Substitutions in a nanobody against the putative chemotaxis protein CheX

Target, putative CheX from Eubacteriales (possibly a single domain): MGKITKAIWQIIIRGGITMKAEYVNPFLQAFDNVAQQVINIKPEKGRLYVKEGSTKSGDVAITIGVTGDLSGSVVLNMSEDAAKFIASKMMFGMEVKELDDMAKSAISELGNMVAGNSASFFMNIGKNINITPPSLYTGKNMTIYAYKGKALCVPMNIGNETIEIDISVS

Starting nanobody: QVQLVESGGGLVQAGGSLRLSCAASGITNSSVMTAWYRQDPGKQRALVARIYSSGFASYDDSVKGRFTISRDNAKNTVHLQMNSLKPEDTAVYYCNALHFPSMEQYWGQGTQVTVSS

Predicted starting complex, target first:
């Protein structure tokens, strides 16, 4: 996942996004690396699409602010069931019945690791960025105002669950 | 250069306690996920406990309630407090650090824990 795929290129062109495609791959590669390491599953990309304005969130969202050579935000968006699945994997397969403080801490750490690994990839292509500590939001029918303009939205399938990565940086 | 040095192993009677330490140099606790693994003769290393850079910790079921992993950022160390030790806990224990910005892993040389009946 360290290079632009045809699907990403086509969506950027057709969607009228001003974000460069090379600013997408570091976040996708970081998620791929982290998921394999702490969930032990290689994610599969789903059908990419574009959102404008706010994003209607699933039950759980992690927001990550980006500053420096790039500015914007990234949102990791998932259902409560997906969050429980991920937290369980990060806790050596322990059953997670509720999205309690421990499970929320695991999900926040996922965001932290994705942010840190993505910053390393950006440095390798000559971009120095700063990543905010992730902010975790939970609730039903949330609308997250994390970015202005358009975002590229990348569903990532992990087993029977999906995390959507919404990227809006420039 | 990154180095991990384990200490605190030894011989202890069943029911006793040991405190393992992992001292890191060349990296800091804020960018690593640290774990303790054990290795039984002839077997692969098995994960015992993990602590994330945030302080969130998780444990294998066999040690839950008896072992506690913790972090001391001032000393750049990670500890494994091992209580209520059983002969089954006898193994070589290894410190492992994953530097998640680079995804590089580092290992210590291991420390022997022996629990006698």

The site spanned several CheX helices and a loop carrying M91 and F92. Nonpolar surface from that loop and target M90, M102 and M113 was accompanied by polar groups on target Q37, E109, N112 and N117. The starting nanobody approached mainly through CDR2 and CDR3. Numbering is sequential along each chain rather than by an antibody scheme, and residues belong to the nanobody unless assigned to the target. All structures and outcomes here were computed, not measured in a lab.

1. Here S58A and P101A were examined together, and predicted binding was diminished. In CDR2, S58 had hydrogen bonded to the backbone of target M90, whereas alanine only rested against target M91 and F92. In CDR3, A101 kept the backbone hydrogen bonds to target N117 and S120 but lost proline's contact with target G116. The bonds from S53 to target N112 and from S54 to target E109 also disappeared. A thinner polar network may explain the loss, though neither substitution could be blamed individually.

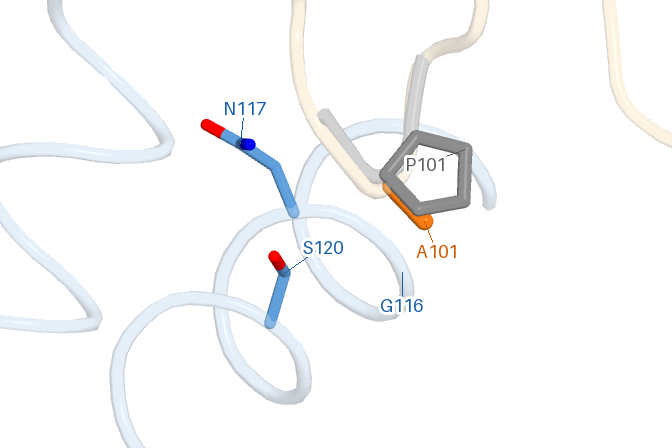
P101A beside target G116, N117 and S120, with the old side chain gray, the new one orange and target residues blue. Throughout, dashed lines are the polar contacts of just the one model drawn; the text follows the consensus of the predictions, so the two can differ.

2. After R50K and S58L in CDR2, predicted affinity was on a par with the parent, which was kept. K50 still lay against target F92 and added a hydrogen bond to the target M90 backbone. L58 gave up serine's bond to that backbone but extended its packing from target M91 to F92 and M102. These gains and losses may have offset one another.

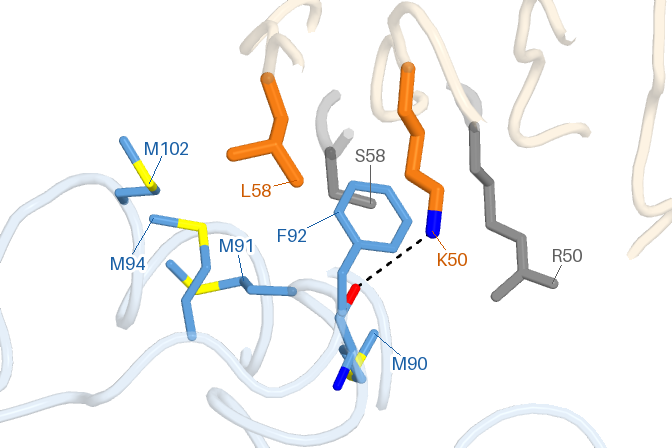
S58L and R50K near target M90, M91, F92 and M102.

3. Y52S and S53D in CDR2 were evaluated, and the computed call was strongly unfavorable. Y52 had contacted target M90, E109 and M113, while S53 had hydrogen bonded to target E109 and N112. The variant could not be docked with confidence, so its contacts were unknown. Removing a ring and placing a carboxylate beside a glutamate were both plausible costs.

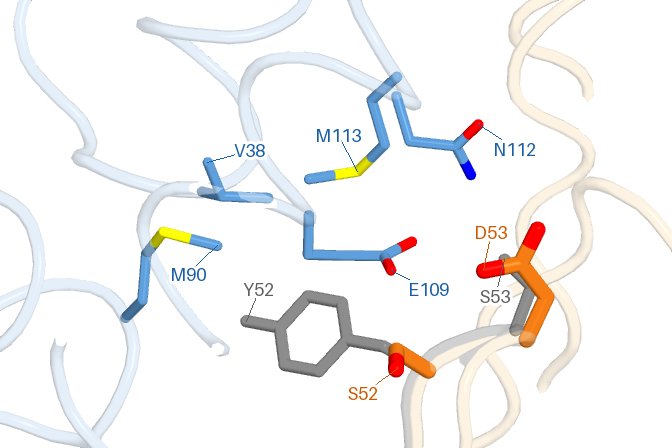
Y52S and S53D laid onto the parent's pose, with target M90, E109, N112 and M113.

4. S53H was examined alone, and it diminished modelled binding. Serine's side-chain hydrogen bonds to target E109 and N112 gave way to a bond from the H53 backbone to target E109. The small hydroxyl probably fitted this polar spot in a way the bulkier imidazole could not.

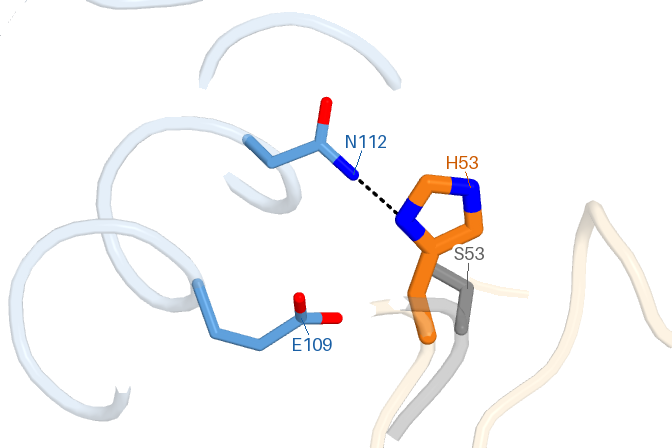
S53H beside target E109 and N112.

5. After S53Y and F56M, the nanobody showed a large loss in predicted affinity. The parent's F56, also in CDR2, had covered target M91, M102, S105 and A106. No reliable pose emerged, but tyrosine may have crowded position 53, and a flexible methionine may have been a poor replacement for the flat ring.

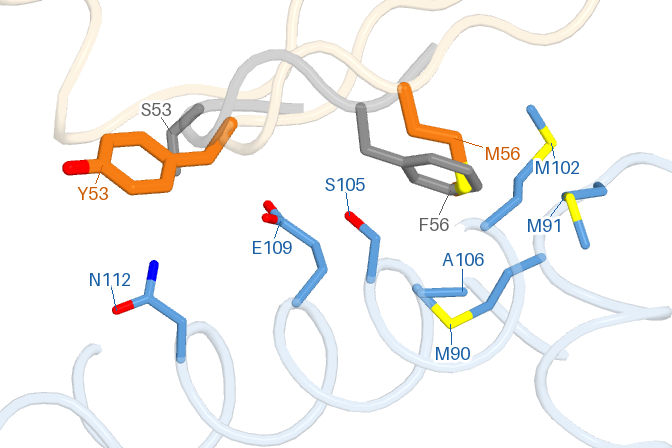
F56M and S53Y with target M91, M102, S105, A106, E109 and N112.

6. Y52R and F56I were evaluated, and the prediction was strongly unfavorable. The aromatic rings that had faced the target around M90 and M102 were replaced by a charged chain and a shorter, branched one. The complex was too uncertain to read, so lost aromatic packing was only a likely explanation.

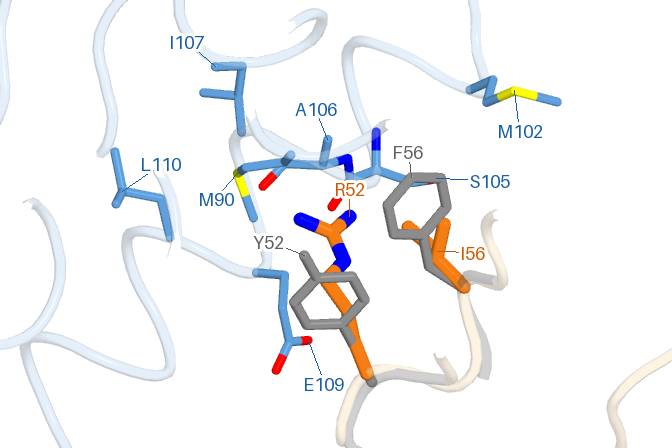
Y52R and F56I superimposed on the parent's pose, near target M90, M102, A106 and E109.

7. Here A57P was examined, and predicted binding was essentially unaffected. Neither residue made a lasting target contact, and CDR2 apparently tolerated proline's restricted backbone. The substitution was not retained.

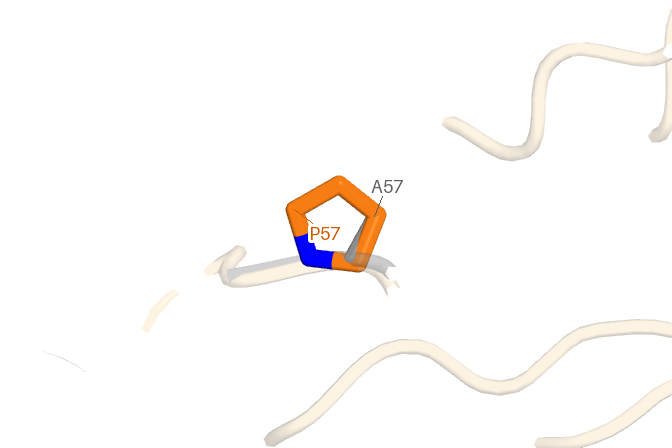
A57P, with no target residue close enough to draw.

8. After F56Y, S58V and M103T, expected affinity fell far below the parent's. The substitutions added a hydroxyl to the ring at 56, removed the hydroxyl that bonded to target M90, and shortened a CDR3 methionine that had reached target N33, Q37 and N117. Without a trustworthy pose, the damage could not be apportioned.

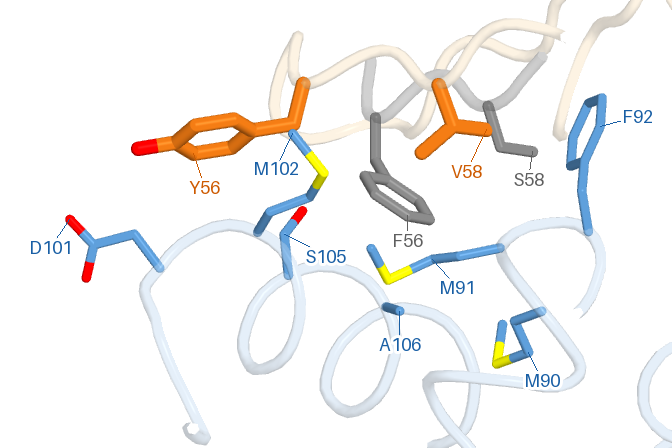
F56Y and S58V among target M90, M91, F92, M102 and S105.

9. Y59I was evaluated, and the computed call was neutral. Either side chain at this CDR2 position only grazed target F92, which may explain the tolerance. D60 gained contact with target F92 and Q105 bonded to target Q37, without a net benefit, so the parent stayed.

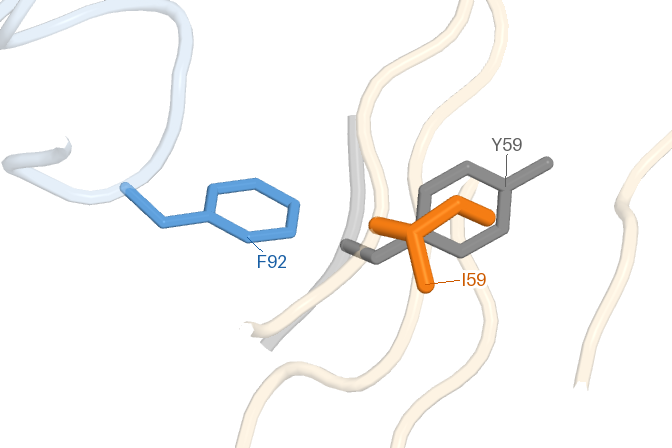
Y59I beside target F92.

10. S54T and S58T in CDR2 were examined, and they left modelled binding about unchanged. T54 lost serine's hydrogen bond to target E109 and merely brushed the helix. T58 lost the bond to target M90 but packed more widely, against target M91, F92 and M102. The extra packing perhaps compensated, but neither substitution was kept.

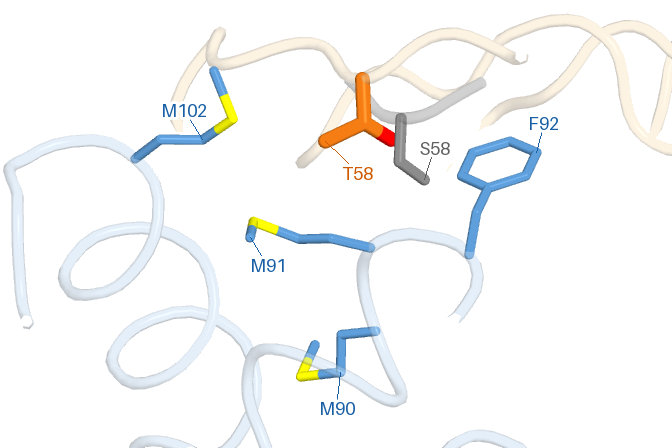
S58T with target M90, M91, F92 and M102.

11. After L98Y and F100G in CDR3, predicted affinity dropped sharply. L98 had rested on target Q37, while F100 had contacted target M113 and bonded through its backbone to target N117. The variant had no dependable placement. Glycine removed the ring and may have loosened the loop, although crowding by Y98 could also have contributed.

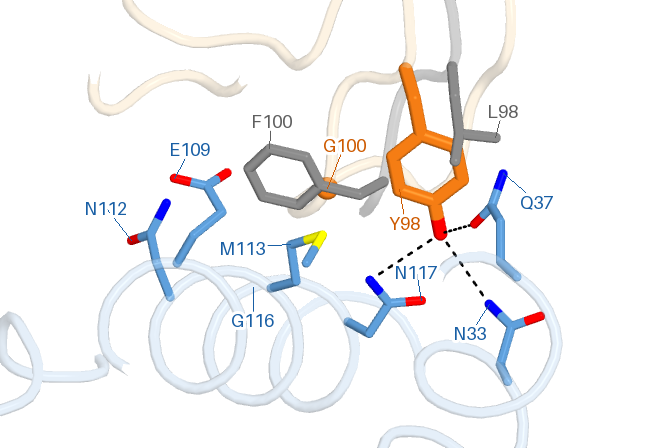
F100G and L98Y near target Q37, M113 and N117.

12. P101A and Q105H in CDR3 were evaluated, and the prediction was favorable, making this the new parent. A101 kept its backbone bond to target N117 but lost contact with target G116 and S120. H105, like glutamine, only skimmed target Q37. Elsewhere, M33 moved from target V38 to target M90, E109 and M113, while Y52 stopped packing against target M90 and M113. The local contacts did not explain the gain. Since P101A had also appeared in the unfavorable first variant, its partner substitution seemed to matter.

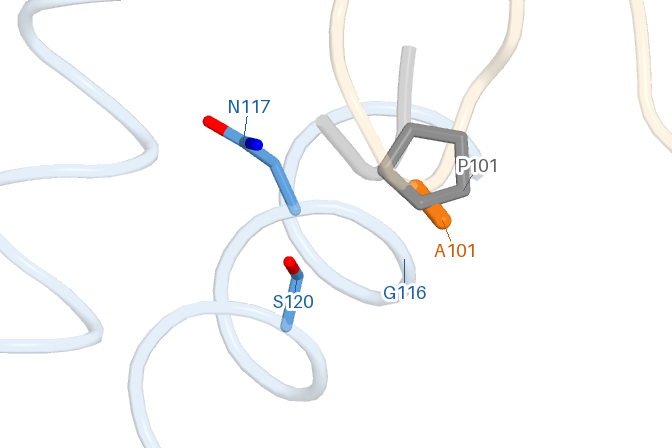
P101A with target G116, N117 and S120.

13. Here Y52F was examined alone, and predicted binding was enhanced. Y52 had by now settled against target S105, A106 and E109. Phenylalanine kept those contacts and added target M90 and M91, while F56 gained packing against target M102 and S105. Removing the hydroxyl probably suited the ring better to its methionine neighbors. F52 was carried forward.

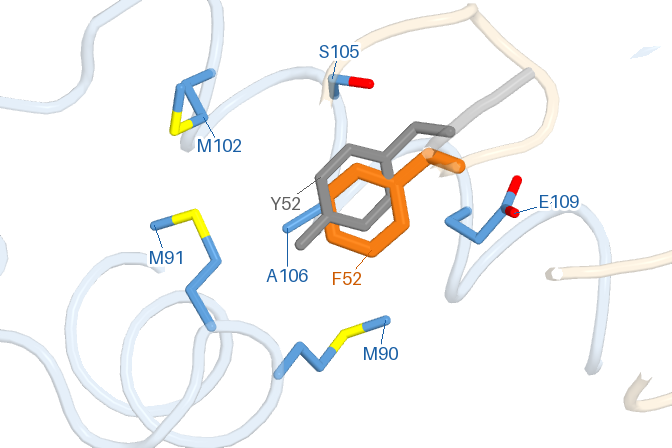
Y52F among target M90, M91, S105, A106 and E109.

14. After S58A and H99S, the nanobody showed a gain in computed affinity, and both were kept. In this parent S58 no longer bonded to target M90, so alanine preserved the packing against target M91 and F92 with no hydrogen bond to lose. That may account for the contrast with the first variant. Position 99 in CDR3 had no persistent target contact before or after, and the source of the gain remained unclear.

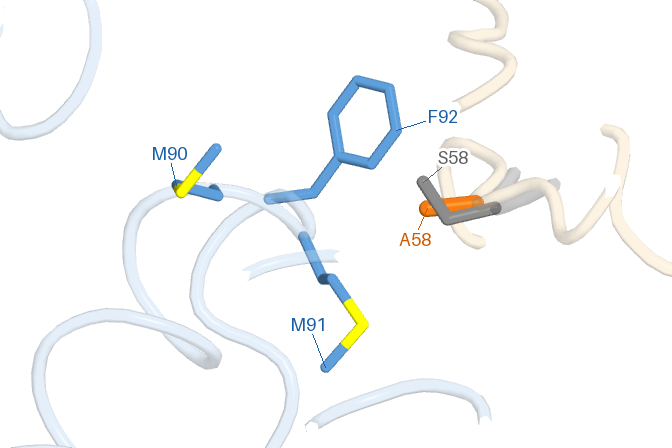
S58A beside target M90, M91 and F92.

15. N29F, V32A and T34M in CDR1 were evaluated, and the computed call was favorable, so all three were adopted. V32 had lightly touched target E109, but none of the new residues held a steady target contact. R50 regained target F92, while M33 left target E109 and M113. An indirect effect on loop shape was possible, but the contacts offered no clear explanation.

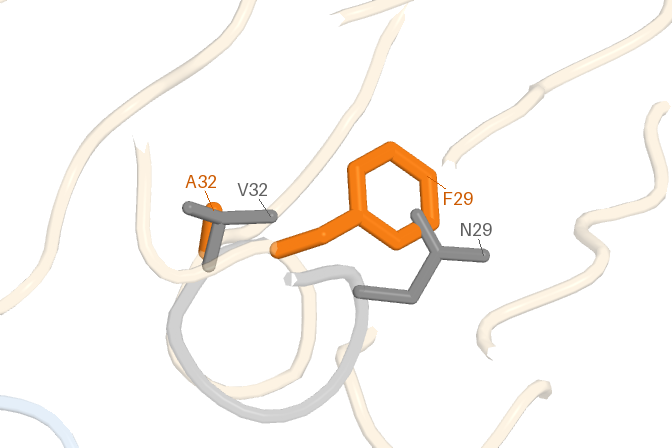
V32A and N29F, with no target residue within drawing range.

16. Here F52Y and S54F were examined, and predicted binding was greatly diminished. S54's hydrogen bond to target S105 was replaced by ring packing against target M102, S105, A106 and E109. The pose shifted: Y52 reached target V38, F92 and M113, and F56 moved toward the target loop. L47 lost target F92, and R50 lost its bond to target M90. F52Y reversed an earlier gain, and the bulky F54 may have displaced the neighboring rings. The parent was retained.

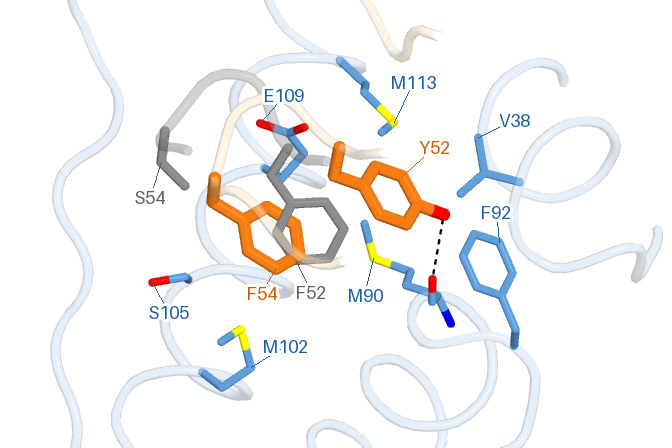
F52Y and S54F with target V38, M90, F92, M102, S105 and E109.

The best design was variant 15, carrying N29F, V32A, T34M, Y52F, S58A, H99S, P101A and Q105H. It had a confidently modelled interface and was predicted to bind far better than the start.

Final nanobody: QVQLVESGGGLVQAGGSLRLSCAASGITFSSAMMAWYRQDPGKQRALVARIFSSGFAAYDDSVKGRFTISRDNAKNTVHLQMNSLKPEDTAVYYCNALSFASMEHYWGQGTQVTVSS

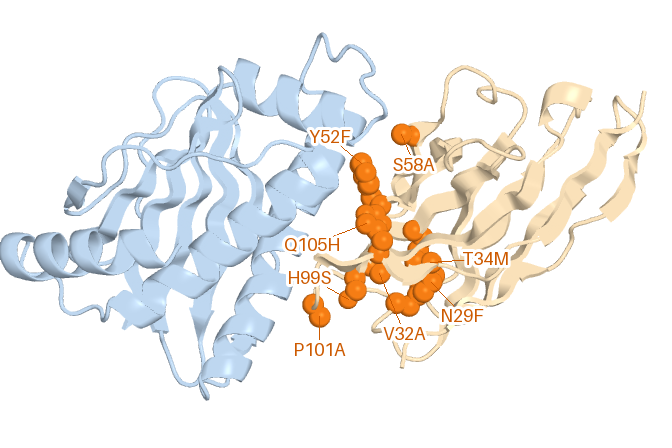
The whole final complex, with the target pale blue, the nanobody pale orange and side chains that differ from the start as orange spheres.

Overall, the predictions favored a CDR2 with nonpolar rings flanking small polar residues. F52 and F56 covered target M90 and the helix around target S105, while S53 and S54 hydrogen bonded to target E109 and S105, respectively. L47, R50, A58 and D60 gathered around target F92, with position 58 accepting several side chains depending on context. In CDR3, the favored design set the large nonpolar F100 and M103 against target M113, offered backbone bonds from positions 100 and 101 to target N117, and bonded H105 to target Q37.

The predictions argued against enlarging S53 and preferred phenylalanine to tyrosine at 52. They also disfavored variants that removed the rings at 52, 56 or 100, added one at 54, or shortened M103, although those warnings came only from combined substitutions.